Antibody substitutions at the surface of an 8-oxo-dGTP diphosphatase

This site on the 8-oxo-dGTP diphosphatase of Hyphomicrobiales mixes nonpolar side chains with acidic and basic ones. A binder must cover greasy surface without stranding nearby charges away from water. Effects on binding are assessed here from predicted complexes, so structures and outcomes alike are computed rather than measured.

Target: MCIKSPLLLVVACALLDQNNRVLLTERPEGKSLAGLWEFPGGKVEQGETPEISLIRELEEELGVYVQVNNLHPLTFASHSYATFHLLMPLYLCDHYEGVAQGREGQNLEWVFINDLDKYSMPDADKPLVQVLKNHLL

Starting antibody Fv: VH: QVQLVQSGAEVKKPGASVKVSCKGSGYTSTHYSIHWVRQAPGQRLEWIGEILSYKGKTKYNQKFKGRVTLTVDISASTAYMELSSLRSEDTAVYYCARGELYVYPGIWGQGTLVTVSS VL: DVVMTQSPLSLPVTPGEPASISCRSSQSFTSWSDDNSLNWYLQKPGQSPQLLIYGVSNLASGVPDRFSGSGSGTDFTLKISRVEAEDVGVYYCMQSLKGLVTFGQGTKVEIK

Modelled complex:
Amino acid sequence: MCIKSPLLLVVACALLDQNNRVLLTERPEGKSLAGLWEFPGGKVEQGETPEISLIRELEEELGVYVQVNNLHPLTFASHSYATFHLLMPLYLCDHYEGVAQGREGQNLEWVFINDLDKYSMPDADKPLVQVLKNHLL
Amino acid sequence: QVQLVQSGAEVKKPGASVKVSCKGSGYTSTHYSIHWVRQAPGQRLEWIGEILSYKGKTKYNQKFKGRVTLTVDISASTAYMELSSLRSEDTAVYYCARGELYVYPGIWGQGTLVTVSS
Amino acid sequence: DVVMTQSPLSLPVTPGEPASISCRSSQSFTSWSDDNSLNWYLQKPGQSPQLLIYGVSNLASGVPDRFSGSGSGTDFTLKISRVEAEDVGVYYCMQSLKGLVTFGQGTKVEIK
């Protein structure tokens, strides 16, 4: 009997500010693995493209408004958890409207690229840090 | 093929303590949670608490009011639950379960029967 | 505390027929959460609970597609499109909405 691992598609964004910092959000109390820092994003819902889903998530979670042509694909994480497989595209975005706010109770930090290693992150997010460093430094 | 293997059954007298171990294998991530859940005979599942491996931070069901202590030894991939001041109503099968990102809890240990008899 | 109420508590089934189990939460699931805070478990006789569905509607690894989950707000449903003999056991819904976990009473599914 072949055991299949269902694919979970989650999109994420490296939002950049004018000072070469990227936004991380801290998983709030009440979520799985509370206290870990991650790139903002969320689950792609049925019928959405990854880009449309990310635009929706950024507005809902942060109050940040992004156009599709400002989302630049950079890399993806492909990570096996015990009950599912995560595929997580990471987009870069340095042009957006609004000021990021933790609308869902998450804490926010604008982090210099060289300081990203100081933050505890989910296993799937950790490899993305090196790709960002290689791309932005 | 993540597995959680728990320590064996225990028989205790009221007022004693029990410490149940839960050893993980098959994946060595350092960022996970371990939940503890019990099931008394014929009863529903009852959550005891959660421990976060990377901070040692715990969250407990208030019903257990300072009687439960959760710990984790990251280097040994082993979590522990200690329950003190045992009563006959604490007789149950005790489960550990591993939490990962987005999934709560996904992989369960085999259970440990703790019998408290006067 | 969030109370989870299952219905029915006992569900005799005929193999090949559909089955449906309801779970009602005392608090509404008001916003999307990447934790997907409503799960379904099956505890077969003599076994540990096994995850069937996480986040309302996502099948866990190795779970047959005859199982499905749905719902929103306070009302959630697990469906089995065609019950098989191996589906007997106690089904639990579970929530973790505020980081505190509670389970429903369980629904015992058995062959009649």

Numbering runs sequentially along each chain. Antibody residues are marked heavy or light, and all others belong to the target. Each variant is built on the best design so far, called the template.

The first variant changes Y to N at heavy position 102, where tyrosine lies against L8, V10 and F84 and its backbone hydrogen-bonds to S32. In prediction, it greatly underperforms the template. No reliable binding arrangement emerges, plausibly because a small polar amide cannot replace a ring on this nonpolar patch.

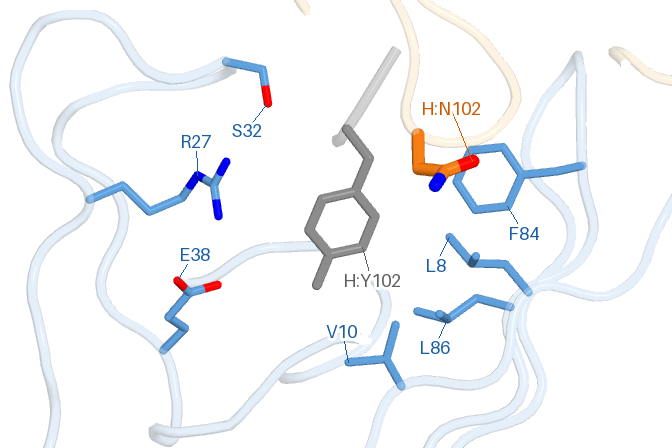
Y to N at heavy 102, overlaid on the template's pose, with the old side chain gray, the new one orange, and target residues including L8, V10 and F84 blue. Dashes in these pictures mark polar contacts in a single prediction; some don't hold up in repeat predictions, and the text doesn't count them.

S to D at heavy position 29 replaces a serine that hydrogen-bonds to D123. Modeling suggests a large gain in affinity, and this variant becomes the template. The aspartate hydrogen-bonds to H79, the backbones of heavy T30 and heavy H31 bond to D123, and heavy T30 also bonds to K126. This wider network apparently outweighs the like charge of nearby D123.

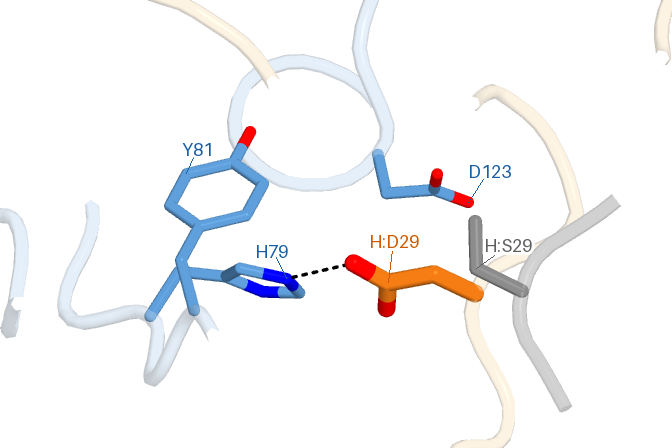
S to D at heavy 29, with H79, Y81 and D123.

The next variant pairs Y to G at heavy position 54 with L to D at heavy position 101. The tyrosine covers L33 and L36 and hydrogen-bonds to the backbone of L33 and A34, while the leucine contacts R27, L33, Y81 and P122. The variant likely ranks far below the template. Glycine makes no lasting contact, and aspartate forms a salt bridge with R27 but leaves P122 and approaches acidic D125. Lost nonpolar packing at either position could be responsible.

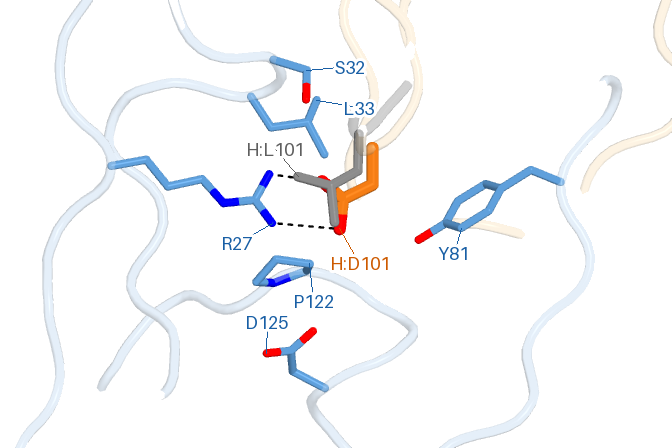
L to D at heavy 101, with R27, L33, Y81, P122 and D125.

S to L at heavy position 33 enlarges a residue that only grazes target L33. Swapped into the template, it is predicted to impair binding severely. The complex cannot be modeled with confidence; there may be too little room for leucine.

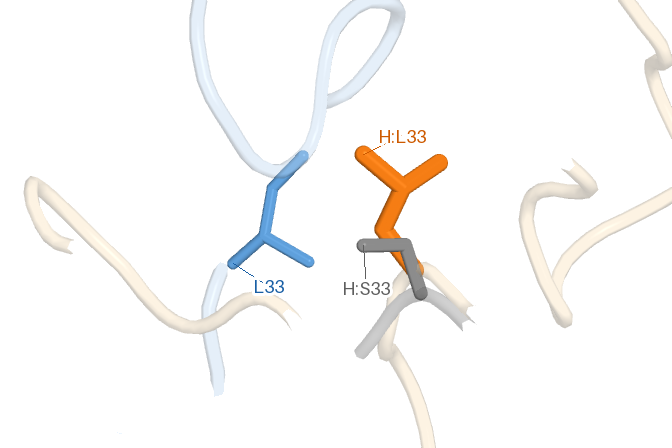
S to L at heavy 33, beside target L33.

Another variant combines D to S at heavy position 29, Y to G at heavy 54 and L to E at heavy 101. The outgoing aspartate contacts H79 and D123, the tyrosine L33, A34 and L36, and the leucine R27, L33, Y81 and P122. The set is computed to be strongly affinity-reducing. No dependable pose remains, perhaps because polar and nonpolar anchors are altered together.

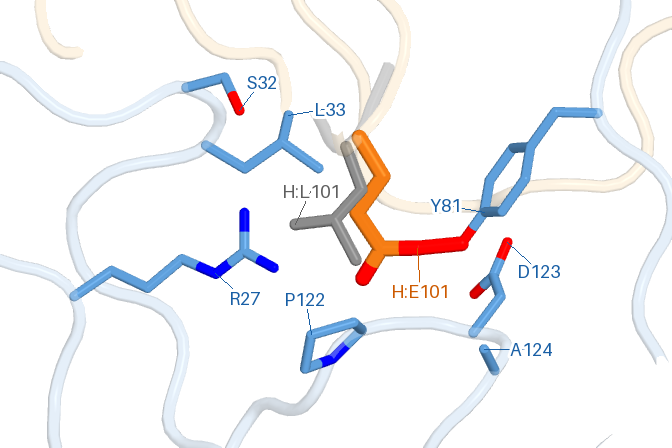
L to E at heavy 101, with R27, L33, Y81 and P122.

S to K at light position 33 replaces a serine that brushes K31. The antibody is predicted to bind about as well as before, and the template stays. Lysine forms salt bridges with E57 and E60, but nearby R56 and the loss of a hydrogen bond from heavy H31 to K126 may offset them.

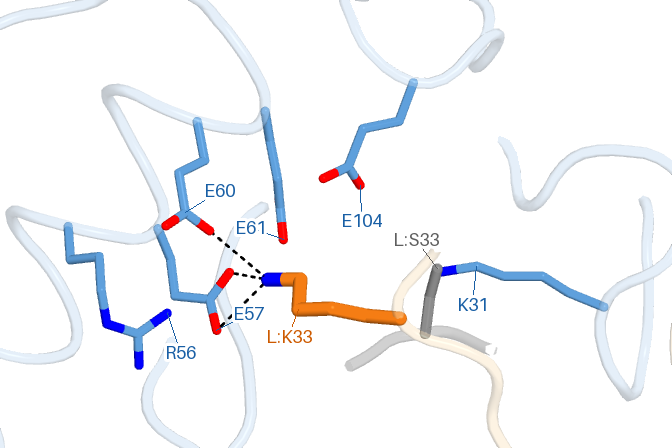
S to K at light 33, with K31, R56, E57 and E60.

Next come D to M at heavy position 29, H to Y at heavy 31 and G to V at heavy 99. The aspartate engages H79 and D123, the histidine contacts L36, D123 and K126, and the glycine scarcely reaches L33. The computed standing is far below the template's. No convincing pose is found. Lost hydrogen bonds or added bulk could explain this, but no single substitution can be blamed.

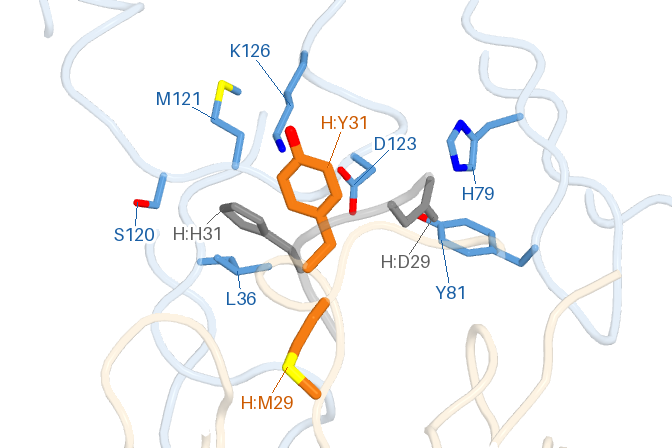
H to Y at heavy 31 and D to M at heavy 29, overlaid on the template's pose near L36, H79, D123 and K126.

A further variant joins Y to D at heavy position 104, S to K at light 33 and L to R at light 59. The old residues make only glancing contact with S32, K31 and P6, respectively. Modeling indicates higher affinity, and all three enter the template. Aspartate rests against S32, lysine pairs with E45 and E60 near R56, and arginine has no steady partner. Heavy E100 gains hydrogen bonds to T83, although some packing on A82 through F84 is lost. Since the lysine alone is neutral, the gain probably needs at least one of its companions.

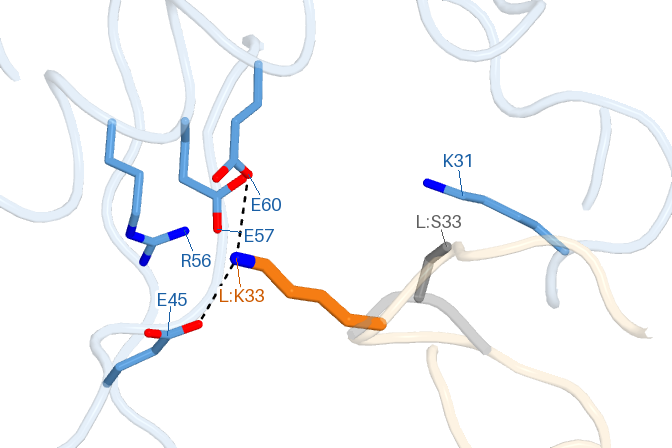
S to K at light 33, with E45, R56 and E60.

K to N at heavy position 55 accompanies P to V at heavy 105. The lysine forms a salt bridge with E26 and hydrogen-bonds to the G35 backbone, while the proline has no persistent target contact. This variant likely ranks above the template as a binder, and replaces it. Neither new residue holds the target, and heavy E100 loses its T83 bonds, but heavy I107 now lies against A82 and T83, and light L51 against T83. The direct contacts do not explain the gain, which may reflect altered loop shape.

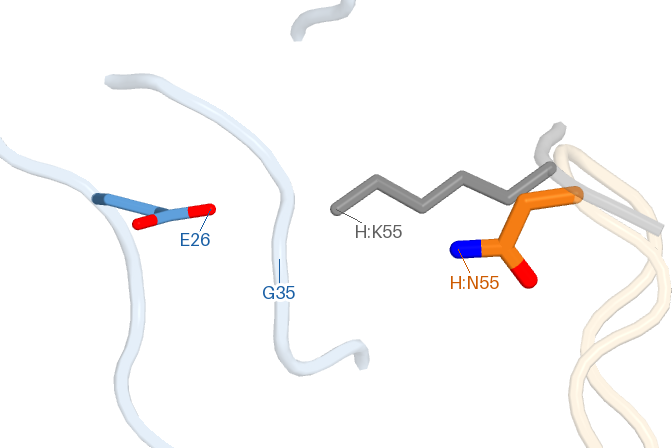
K to N at heavy 55, with E26 and G35.

D to W at light position 35 is paired with N to D at light 58. The old aspartate forms a salt bridge with K31, and the asparagine skims L8 and K43. Placed in the template, the pair leaves predicted binding about the same and is not kept. Tryptophan finds no stable contact, while light D58 bridges to K43, so one ion pair may compensate for another.

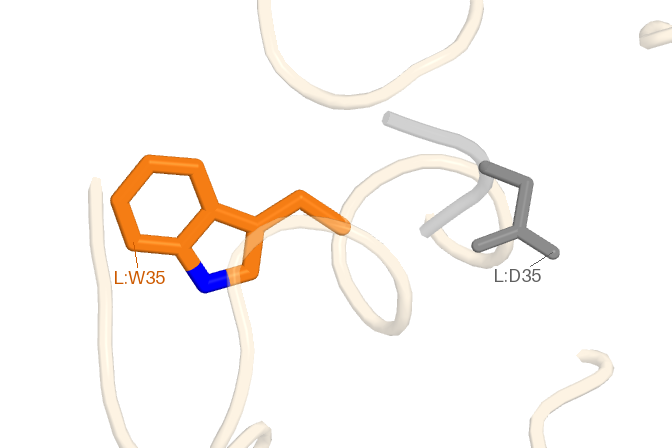
D to W at light 35, with the old binder overlaid on the new pose and no target residue close enough to draw.

The following variant changes E to K at heavy position 100 and S to M at light 61. The glutamate contacts Y81 and hydrogen-bonds to the A82 backbone, and the serine bonds to the backbones of K4 and T83. The prediction classes the pair as sharply affinity-reducing. Both new residues still touch the target, and lysine bonds to T83, but the hydrogen bonds to A82 and K4 disappear. Added packing apparently cannot replace them, though the two effects are not separated.

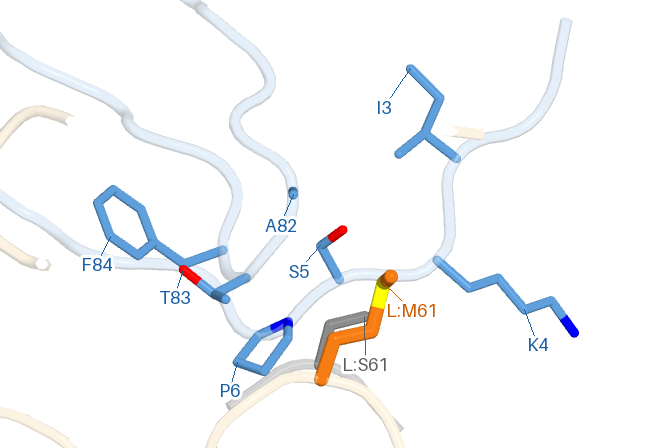
S to M at light 61, with K4, S5, P6 and T83.

Y to I at heavy position 32 comes with V to T at heavy 103. The tyrosine has marginal contact with L33, and the valine sits against F84. Together they are expected to make the antibody bind worse. Both replacements keep those contacts, while light S61 trades its K4 hydrogen bond for one to S5. A hydroxyl beside F84 may be unfavorable, or the tyrosine may support its own loop.

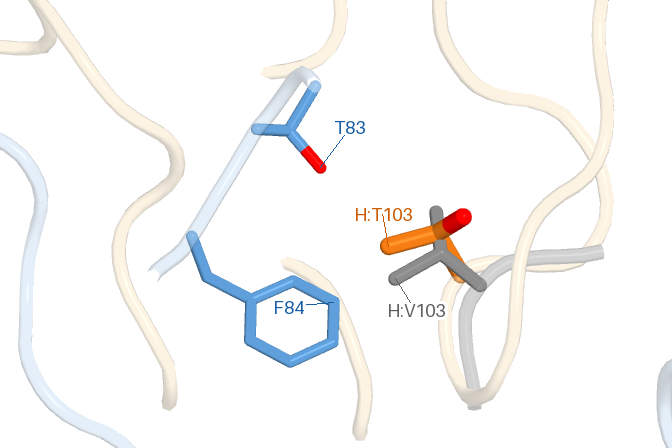
V to T at heavy 103, with T83 and F84.

D to E at light position 34 lengthens a residue that contacts G42 and hydrogen-bonds with K43, close to acidic E57. The variant roughly matches the template in prediction and is not adopted. Glutamate only brushes K31, G42 and K43, suggesting that the lost bonds contribute little or are balanced by relief from E57.

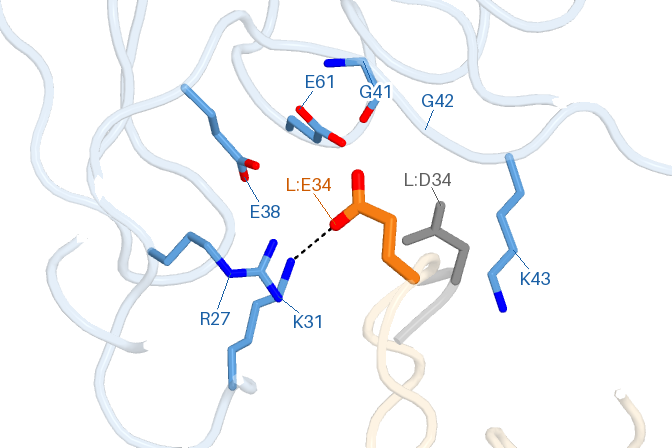
D to E at light 34, with K31, G42 and K43.

D to S at heavy position 29 is now combined with Y to G at heavy 54 and L to D at heavy 101. The old residues contact H79 and D123, the L33 to L36 stretch, and R27, L33, Y81 and P122, respectively. Modeling suggests a large loss of affinity. Serine bonds to D123 instead of H79, glycine holds nothing steadily, and aspartate pairs with R27 near acidic E38. Again the salt bridge seems unable to repay the lost contacts.

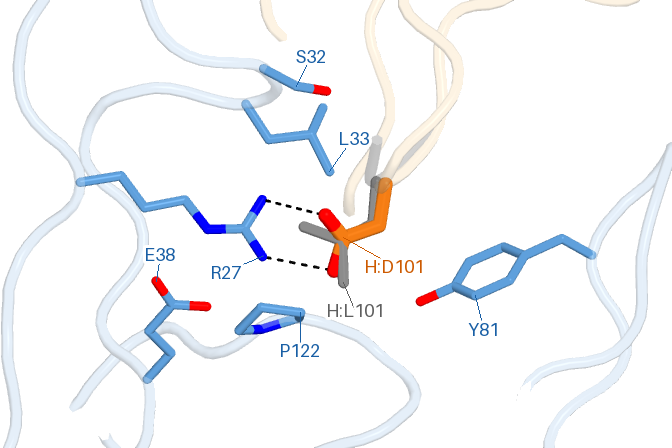
L to D at heavy 101, with R27, E38, Y81 and P122.

The best design carries S to D at heavy 29, K to N at heavy 55, Y to D at heavy 104, P to V at heavy 105, S to K at light 33 and L to R at light 59. It is predicted to bind far better than the starting antibody, with a confidently modeled interface.

Final sequence: VH: QVQLVQSGAEVKKPGASVKVSCKGSGYTDTHYSIHWVRQAPGQRLEWIGEILSYNGKTKYNQKFKGRVTLTVDISASTAYMELSSLRSEDTAVYYCARGELYVDVGIWGQGTLVTVSS VL: DVVMTQSPLSLPVTPGEPASISCRSSQSFTSWKDDNSLNWYLQKPGQSPQLLIYGVSNRASGVPDRFSGSGSGTDFTLKISRVEAEDVGVYYCMQSLKGLVTFGQGTKVEIK

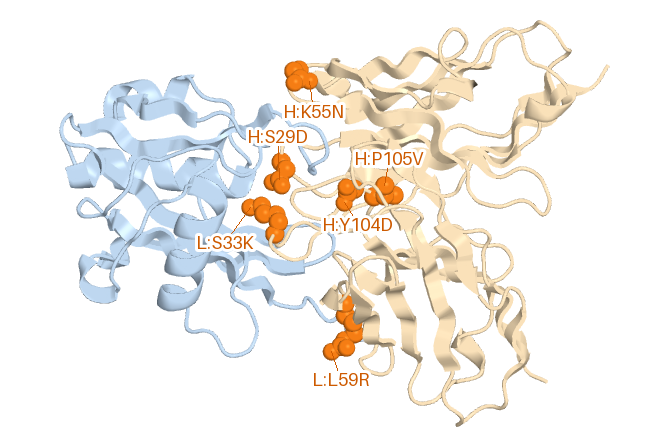
The final complex, with the target pale blue, the binder pale orange and the substituted side chains as orange spheres.

The predictions favor a nonpolar center: an aromatic ring at heavy 102 against L8, V10 and F84 and, judging from combined substitutions, tyrosine at heavy 54, leucine at heavy 101 and valine at heavy 103. Around it they favor hydrogen bonding, most clearly from aspartate at heavy 29 to H79, with heavy T30 and heavy H31 engaging D123 and K126. Heavy E100 and light S61 appear worth keeping for their bonds to the target backbone. The other adopted substitutions are supported only as groups, and light positions 33 to 35 tolerate the changes tried. The predictions discourage bulk at heavy 33 and the exchange of central packing for charge, and they suggest that an added salt bridge need not improve binding.